The target is a diguanylate cyclase from Chlamydiia, possibly just one domain of it.

Target sequence: MTRFKPNKLPTLLLITDSPVTRVFFEEAVSKLEDYSLICSNSSIDAFDSMHKTYVSFIVIDENTPYIDLAVMCMKIRKLKEHQHTPILIITAHLKKSFTRRLLKAGATDFLREPLEQDEFFHRMEMANEIKKTKEKMSSLSSRFPVGPSQSTTMDERVVLDDRAVKLISNALADETALALLLIEIDQYDHFHKAHGTKAGSGLLLDFQDHLQKLMRGQDLLFSQKKGRFLVLLPRTSSKAAKFIAENIQESLEMVTFHSGEIAFNLTISIGLVTLDEEGSKTKSASFNFDRLMQAANNCLNEAKKKGNATVAHLPKRGSSS

Starting binder: MSPEERDEFADLRKFVTKMMKKHRSGNFSKEESLQILDYLRGGYGPEVAAWVQKVMDIVRAAN

The two are predicted to dock like this:
């Protein structure tokens, strides 16, 4: 019994039998200041912890013996208090069938080994935003409209700058290619107007879930706002990036998305730029990120004029306006 | 191979075939083709990844 505890202090439950993984999370969680850490090495101990303590975040190491990840996720989701609790899966290998199955079972996102603290903090922040949106939609949604497209610009800016700039810095240092895609749901404003904020937020959650399934472990995906998403693809040059962007577009075109009982199909527009065509080797990673974002936004605006289109930015010479 | 993996494999084969047509026609360089195949290889089990690896080996062996 521990009734002295502060009311509703968030606890991260780590499920692993790996001492290395345990040490990683002990160090990472110590930097969060307002989280405590509980480590379990079995599903039985994990469920006991969830029963006894306010667990607000769950991380499951796929290598924990005797755990069926899909079954565990489904069991966690049957608990009323954990319908929306973030669940991250640690994996060394991201398989599409594996990730698709676990997302259907209730997993929120994945952490690819080797673990890195900045990656964990980013994924944790995104998972908490997903939780907030789902909780608002499951409560009395008509009274308090909210969606991922509303301005959480301060949080979005902090997350985008740290992770994106680090990837660009690595690409500059290693002299490797990197692609940046701005992806926007066509006619999102019309959907929002026709169906309301609740349905719009549900669409964005389902869309982001499907888009995440198309990402590799080293890829970055961020929700920006108003049905717009940022994707960074390391080691991807201009022509390869265009083919991949078209693959993403075709894949999502075939999906039937759901927001509550509403089912619909949609198309996307993509603005695409690459570091090897738009970047500058003599400028900082932060400067390059801002430059890529600006150029990608221009490409996206051109793509949106047509709809269901990908526009890649090529450097212009001597142009003035 | 699970039934889910078989369905995903059919989708993957479609995209790899599309990419290889562009590679053989010269629209993609060796390096560009390998970048696409590496992207498409991600997220699959060992049997599917091995198949994509064989396609990558064919691209590497060309010229």
């Amino acid at each position: 019994m521990t009734r002295f505890k502060p009311n509703k202090l968030p606890t991260l439950l780590l499920i692993t039998d790996s001492p290395v993984t345990r040490v990683f999370f002990e160090e990472a969680v110590s930097k969060l200041e307002d989280y405590s850490l509980i480590c379990s090495n079995s599903s039985i101990d994990a469920f006991d912890s969830m029963h006894k303590t306010y667990v607000s975040f769950i991380v499951i190491d796929e290598n924990t013996p005797y755990i069926d990840l899909a079954v565990m996720c489904m069991k966690i989701r049957k608990l009323k208090e954990h319908q929306h609790t973030p669940i991250l899966i640690i994996t060394a290998h991201l398989k599409k069938s594996f990730t698709r199955r676990l997302l259907k079972a209730g997993a929120t996102d994945f952490l690819r080994e080797p673990l890195e603290q900045d990656e964990f903090f980013h994924r944790m922040e995104m998972a908490n935003e997903i939780k907030k949106t789902k909780e608002k939609m499951s409560s009395l949604s008509s009274r308090f409209p909210v969606g991922p497209s509303q301005s959480t610009t301060m949080d979005e800016r902090v997350v985008l700058d740290d992770r994106a700039v680090k990837l660009i810095s690595n690409a500059l240092a290693d002299e490797t290619a990197l692609a940046l895609l701005l992806i926007e749901i066509d006619q999102y404003d019309h959907f929002h107007k026709a169906h309301g904020t609740k349905a719009g937020s549900g669409l964005l959650l389902d869309f982001q879930d499907h888009l995440q399934k198309l990402m590799r472990g080293q890829d970055l995906l961020f929700s920006q706002k108003k049905g717009r998403f940022l994707v960074l693809l390391p080691r991807t040059s201009s022509k390869a990036a265009k083919f991949i962007a078209e693959n993403i577009q075709e894949s999502l075109e075939m999906v039937t998305f759901h927001s509550g009982e509403i089912a619909f199909n949609l198309t996307i527009s993509i603005g695409l730029v690459t570091l090897d065509e738009e970047g500058s080797k003599t400028k900082s990673a932060s400067f390059n990120f801002d430059r890529l974002m600006q150029a990608a936004n221009n490409c996206l605006n051109e793509a949106k004029k047509k709809g269901n289109a990908t526009v890649a930015h090529l450097p212009k010479r001597g142009s003035s306006s | 191979m699970s039934p889910e993996e078989r369905d995903e494999f059919a989708d993957l084969r479609k995209f790899v075939t599309k990419m290889m047509k562009k590679h053989r026609s010269g629209n993609f360089s060796k390096e560009e083709s390998l970048q696409i195949l590496d992207y498409l290889r991600g997220g699959y089990g060992p049997e599917v990844a091995a198949w994509v690896q064989k396609v990558m080996d064919i691209v590497r062996a060309a010229n």

Every structure and every verdict on binding here comes from computation, not from experiment.

The first step swaps E32T in the binder's second helix, and it scores about level with the starting design. The glutamate rests against the target's K239. Threonine keeps that contact and also meets the target's A240. A glutamate beside a lysine might suggest an important charge pair, but the model shows only packing, and the charge appears dispensable. The starting design remains the current lead.

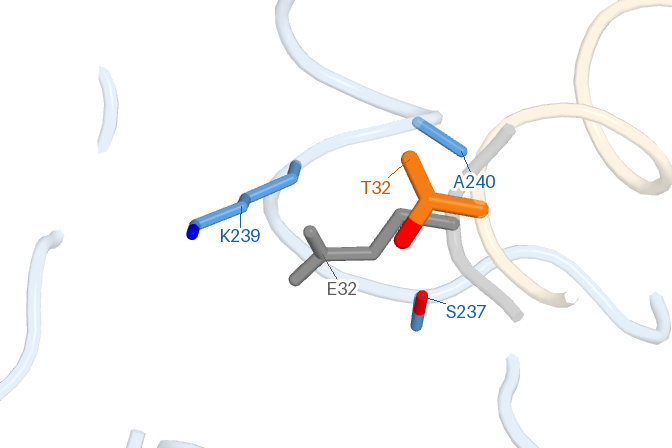
E32T, with the old side chain in gray, the new one in orange, and target residues S237, K239 and A240 in blue. Dashes in these pictures mark polar contacts in a single prediction; some don't hold up in repeat predictions, and the text doesn't count them.

Y39W, further along the same helix, is predicted to be harmless but no help. The tyrosine hydrogen-bonds to the backbone of the target's L214 and lies against its R216 and I244. Tryptophan gives up that bond and spreads over more of the target, touching L214, R216, I244, N247 and I248. The broader, largely nonpolar contact may roughly repay the lost hydrogen bond. Tyrosine stays.

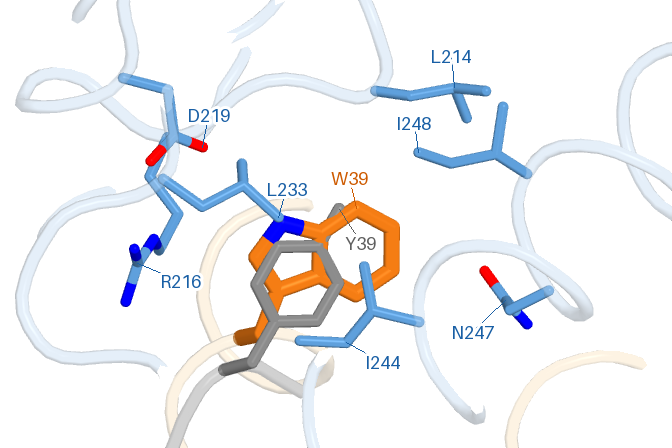
Y39W among target residues that include L214, R216, I244, N247 and I248.

In the first helix, F15A comes out ahead in the prediction. The phenylalanine leans on the target's N247, whereas alanine only grazes N247 and F243, and the binder settles into a different position. Since the smaller residue makes so little contact itself, a plausible reading is that removing the ring lets the rest of the binder sit better. F15A joins the current lead.

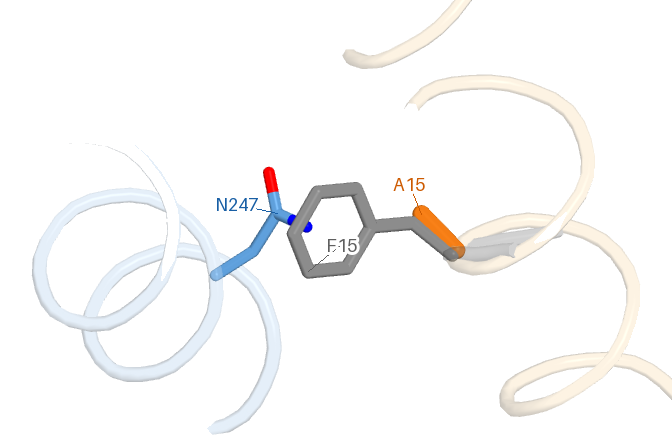
F15A beside the target's N247, with the old binder superimposed on the new pose.

D38E, in the second helix, is expected to reduce affinity sharply. The aspartate forms a salt bridge with the target's R216. With glutamate, the binder can no longer be placed reliably on the target, so there are no new contacts to read. The swap keeps the negative charge and adds just a methylene group, which suggests that the reach and angle of the carboxylate matter here. The current lead keeps D38.

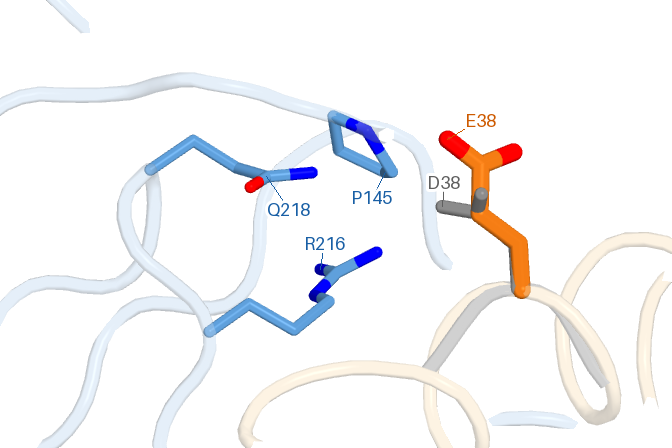
D38E laid onto the earlier design's pose, near target residues P145, R216 and Q218.

The next step combines R13K with D38E, and the pair scores far below the current lead. The binder's R13, in the first helix, has no consistent contact with the target, while D38 holds the salt bridge to the target's R216. Again the prediction finds no dependable binding position. D38E alone is enough to cause that, so this says little about R13K except that it offers no rescue. Neither swap is kept.

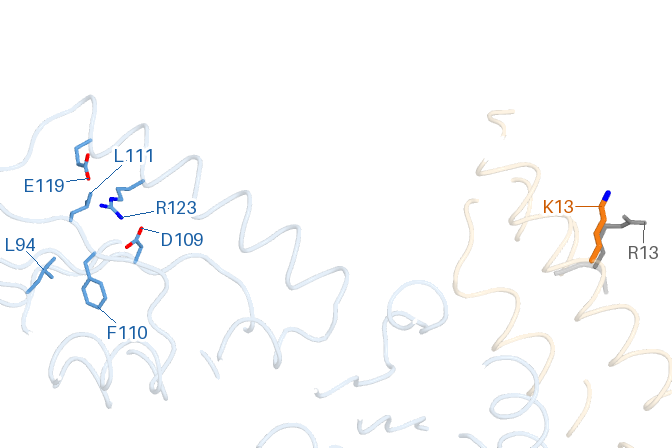
R13K, drawn with target residues L94, D109, F110, L111, E119 and R123.

With H23F, late in the first helix, the binder is predicted to bind more tightly. Neither histidine nor phenylalanine keeps a steady hold on the target, so direct contacts do not explain the gain. The binder does shift on the target, and the more hydrophobic ring might act by changing how the binder's own helices pack, though that is conjecture. H23F is carried forward.

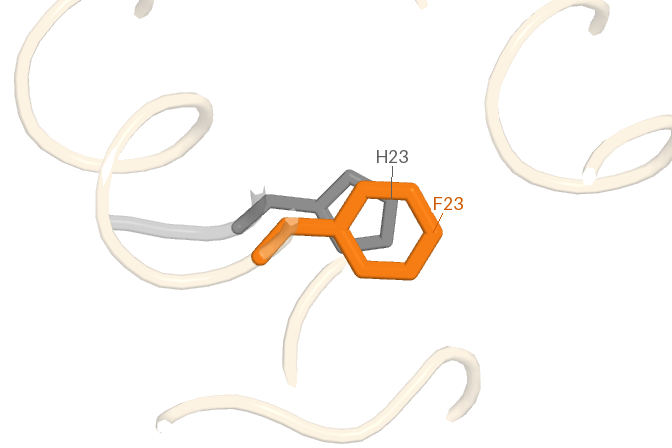
H23F on the binder, with no target residue near enough to draw.

A15Y and Q35N, made together, come out far behind in the prediction. In the current lead, A15 only brushes the target's F243 and N247. The binder's Q35, in the second helix, is much more involved: it nestles against the target's R235, T236 and A240 and hydrogen-bonds to both the backbone and the side chain of S237. The variant has no trustworthy placement. Returning a large ring to position 15 could be responsible, as could shortening the amide at 35, and this step cannot separate them. Both are dropped.

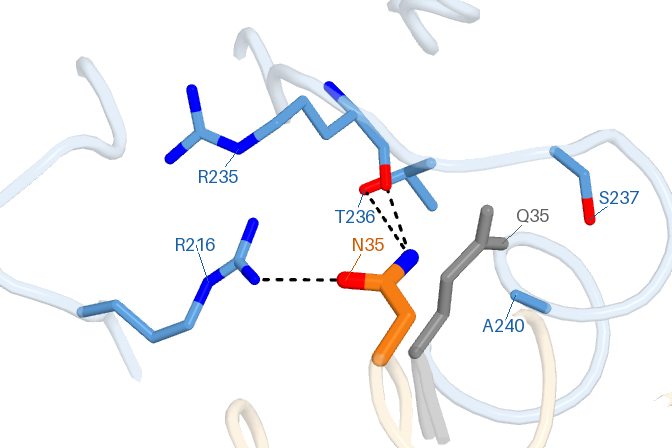
Q35N with target residues R216, R235, T236, S237 and A240.

Q35S on its own is predicted to be very harmful. Where glutamine gives a well-defined set of contacts around the target's S237, serine leaves the position of the whole binder uncertain. Serine can form hydrogen bonds too, but it is probably too short to reach the same partners, and it offers little surface for packing. That reading would also fit the shorter asparagine of the previous step. Q35 stays.

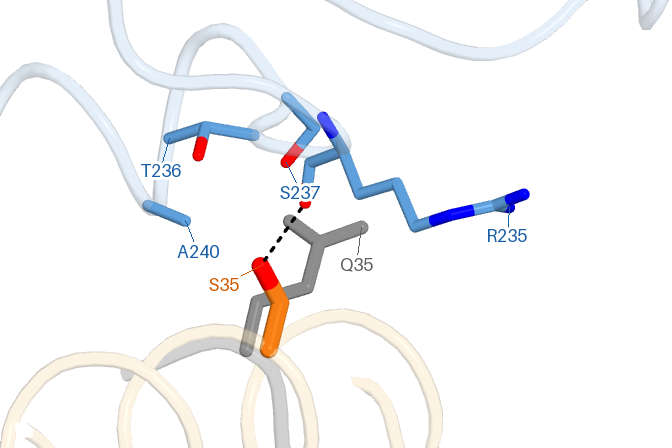
Q35S alongside the target's R235, T236, S237 and A240.

Two swaps in the second helix, L40F and G43I, are together expected to enhance affinity greatly. The leucine hardly reaches the target's N247, but phenylalanine lies against both N247 and F243. The glycine has no lasting target contact, while isoleucine covers the target's L214, M215 and R216. Meanwhile the binder's Y39 loses a contact it has in the current lead, with the target's I248.

Both swaps add nonpolar surface where the binder had little grip, one setting a ring against an aromatic neighbor and the other a branched chain against a partly hydrophobic stretch. Replacing glycine may also steady the helix. The credit belongs to the pair, since neither is tried alone, and both enter the current lead.

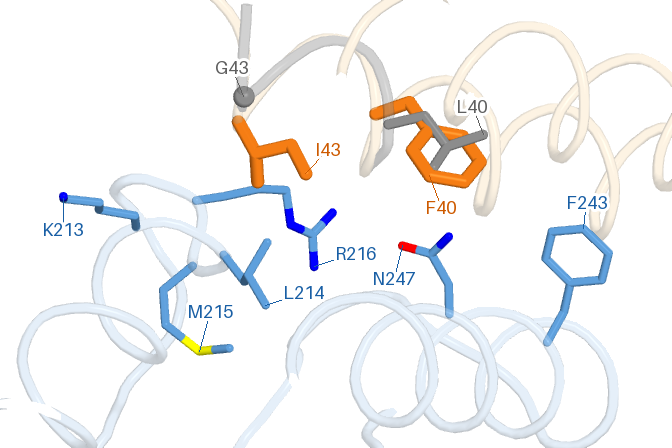
L40F and G43I with target residues K213, L214, M215, R216, F243 and N247.

F28Q paired with D38Y scores far below the current lead. The binder's F28, in the loop between its first two helices, presses on the target's K239 and F243, and glutamine keeps only a faint touch on F243. At position 38, tyrosine trades the salt bridge for glancing contact with the target's R216 and Q218. Aromatic packing and a charge pair disappear at once, and either loss could account for much of the drop. The pair is discarded.

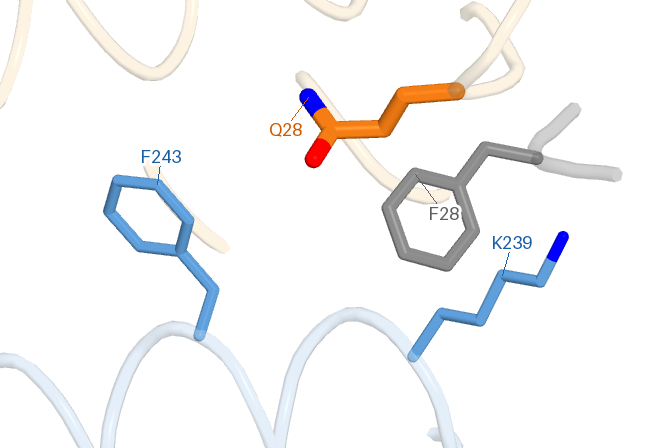
F28Q next to the target's K239 and F243.

The step that makes D7Q and N27E is predicted to be helpful. Position 7, in the first helix, has no regular target contact before or after. Position 27, in the loop, hydrogen-bonds through its backbone to the target's K239 with either side chain. The contacts therefore leave the gain unexplained. A new negative charge in the neighborhood of that lysine might help, but so might glutamine, which generally suits a helix better than aspartate does. Both swaps are kept.

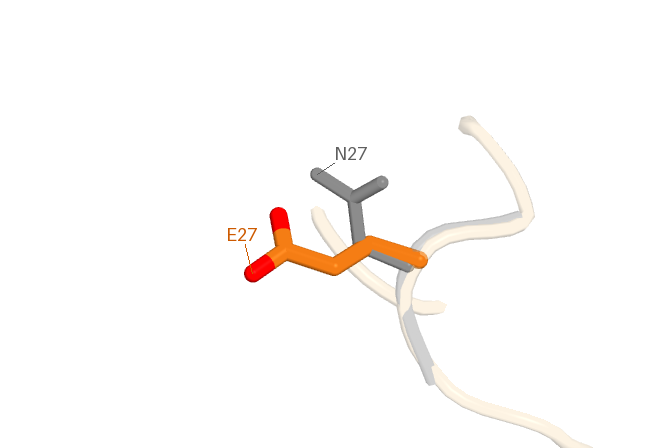
N27E with the old binder superimposed on the new pose and no target residue close enough to show.

Y39I gives a binder predicted to bind more weakly. Isoleucine still meets the target's R216 and I244, but it loses both the hydrogen bond and the packing with L214. Its neighbors change too: the binder's F40 picks up the target's I244, while I43 lets go of the target's M215 and R216. Tryptophan also lacks the hydrogen bond yet is tolerated in the starting design, so the likelier problem is the loss of a large ring that reaches L214. The current lead retains Y39.

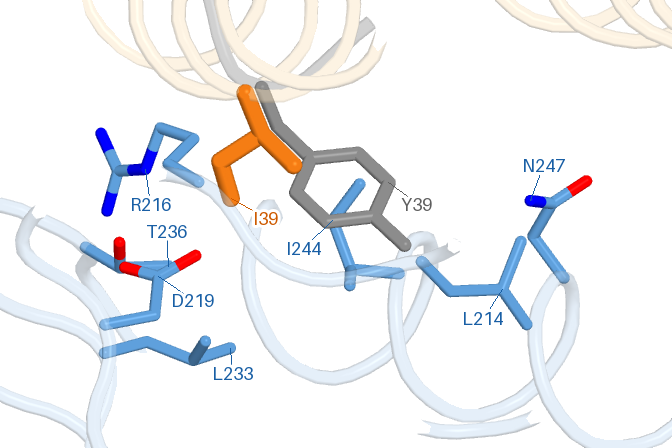
Y39I among target residues that include L214, R216, I244 and N247.

F40R falls far behind in the prediction. The phenylalanine sits against the target's F243 and N247, whereas arginine only skims N247. The binder moves, and its K22 comes to rest on the target's F243, which evidently does not compensate. A flexible, charged side chain seems a poor substitute for a flat nonpolar ring on this patch, which the original leucine also scarcely reaches. F40 stays.

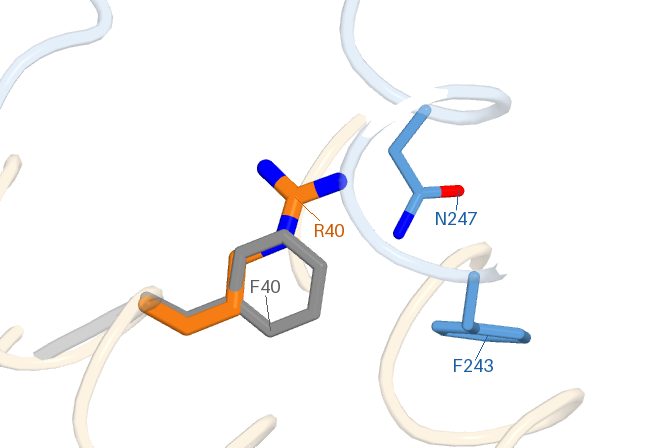
F40R beside the target's F243 and N247.

E32V is expected to leave affinity about where it is. Like threonine earlier, valine preserves the packing against the target's K239 and adds A240. An acidic, a small polar and a small nonpolar residue thus all appear acceptable here, and an extra contact need not bring a predicted gain. The current lead keeps E32.

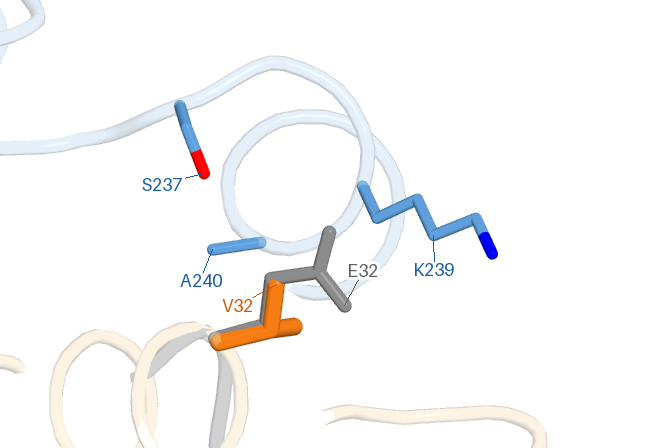
E32V with target residues S237, K239 and A240.

Swapping D38K and I43M together is predicted to be strongly harmful. Lysine replaces the salt bridge with a marginal contact to the target's R216, putting like charges near each other. Methionine holds on to the target's L214 but not to M215 or R216, which isoleucine also covers. The charge reversal is a natural suspect, given how sensitive position 38 is, but both swaps loosen contact with the same arginine and their effects cannot be separated. Neither is adopted.

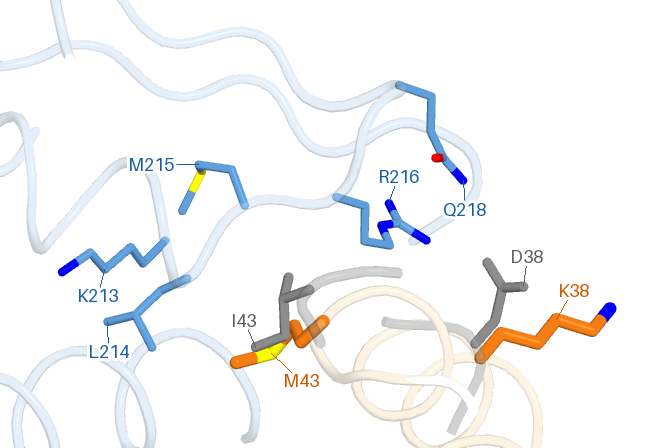
D38K and I43M with target residues K213, L214, M215, R216 and Q218.

The best design overall is the current lead, which carries D7Q, F15A, H23F, N27E, L40F and G43I. It scores far above the starting binder, and its interface is predicted with confidence.

Final binder: MSPEERQEFADLRKAVTKMMKKFRSGEFSKEESLQILDYFRGIYGPEVAAWVQKVMDIVRAAN

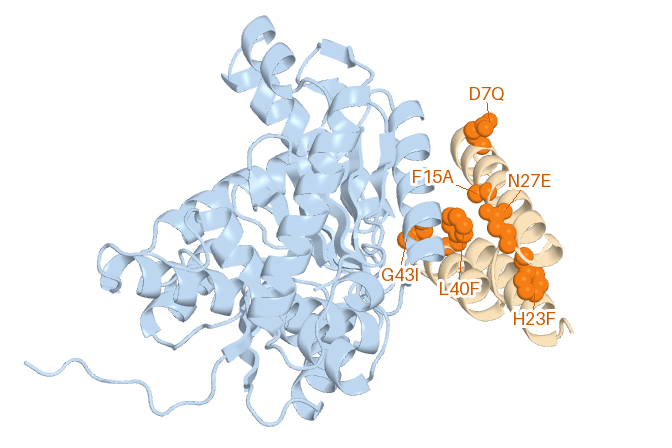
The whole final complex, with the target in pale blue, the binder in pale orange, and side chains that differ from the start as orange spheres.

The predictions favor a binder whose second helix makes precisely sized polar contacts beside a broad patch of packing. Position 35 wants glutamine, which reaches the target's S237, and position 38 wants aspartate, paired with the target's R216. Position 39 wants a large aromatic residue, tyrosine or tryptophan, against the target's L214, R216 and I244. Phenylalanine at 40 and isoleucine at 43 are favored as a pair, covering the target's F243 and N247 and its stretch from L214 to R216.

The binder's K18, M19, F28 and I36 also gather around the target's F243, and K18 forms a salt bridge with the target's E250, although none of these is tested alone. Away from the main contacts, the predictions prefer alanine at 15, phenylalanine at 23, and Q7 together with E27, while position 32 accepts varied chemistry.

The changes to avoid, by these predictions, are shortening Q35, replacing D38 even with glutamate, trading the ring at 39 for a smaller branched chain, and putting arginine at 40. Removing the ring at 28 is also suspect, though that evidence comes only from a paired swap.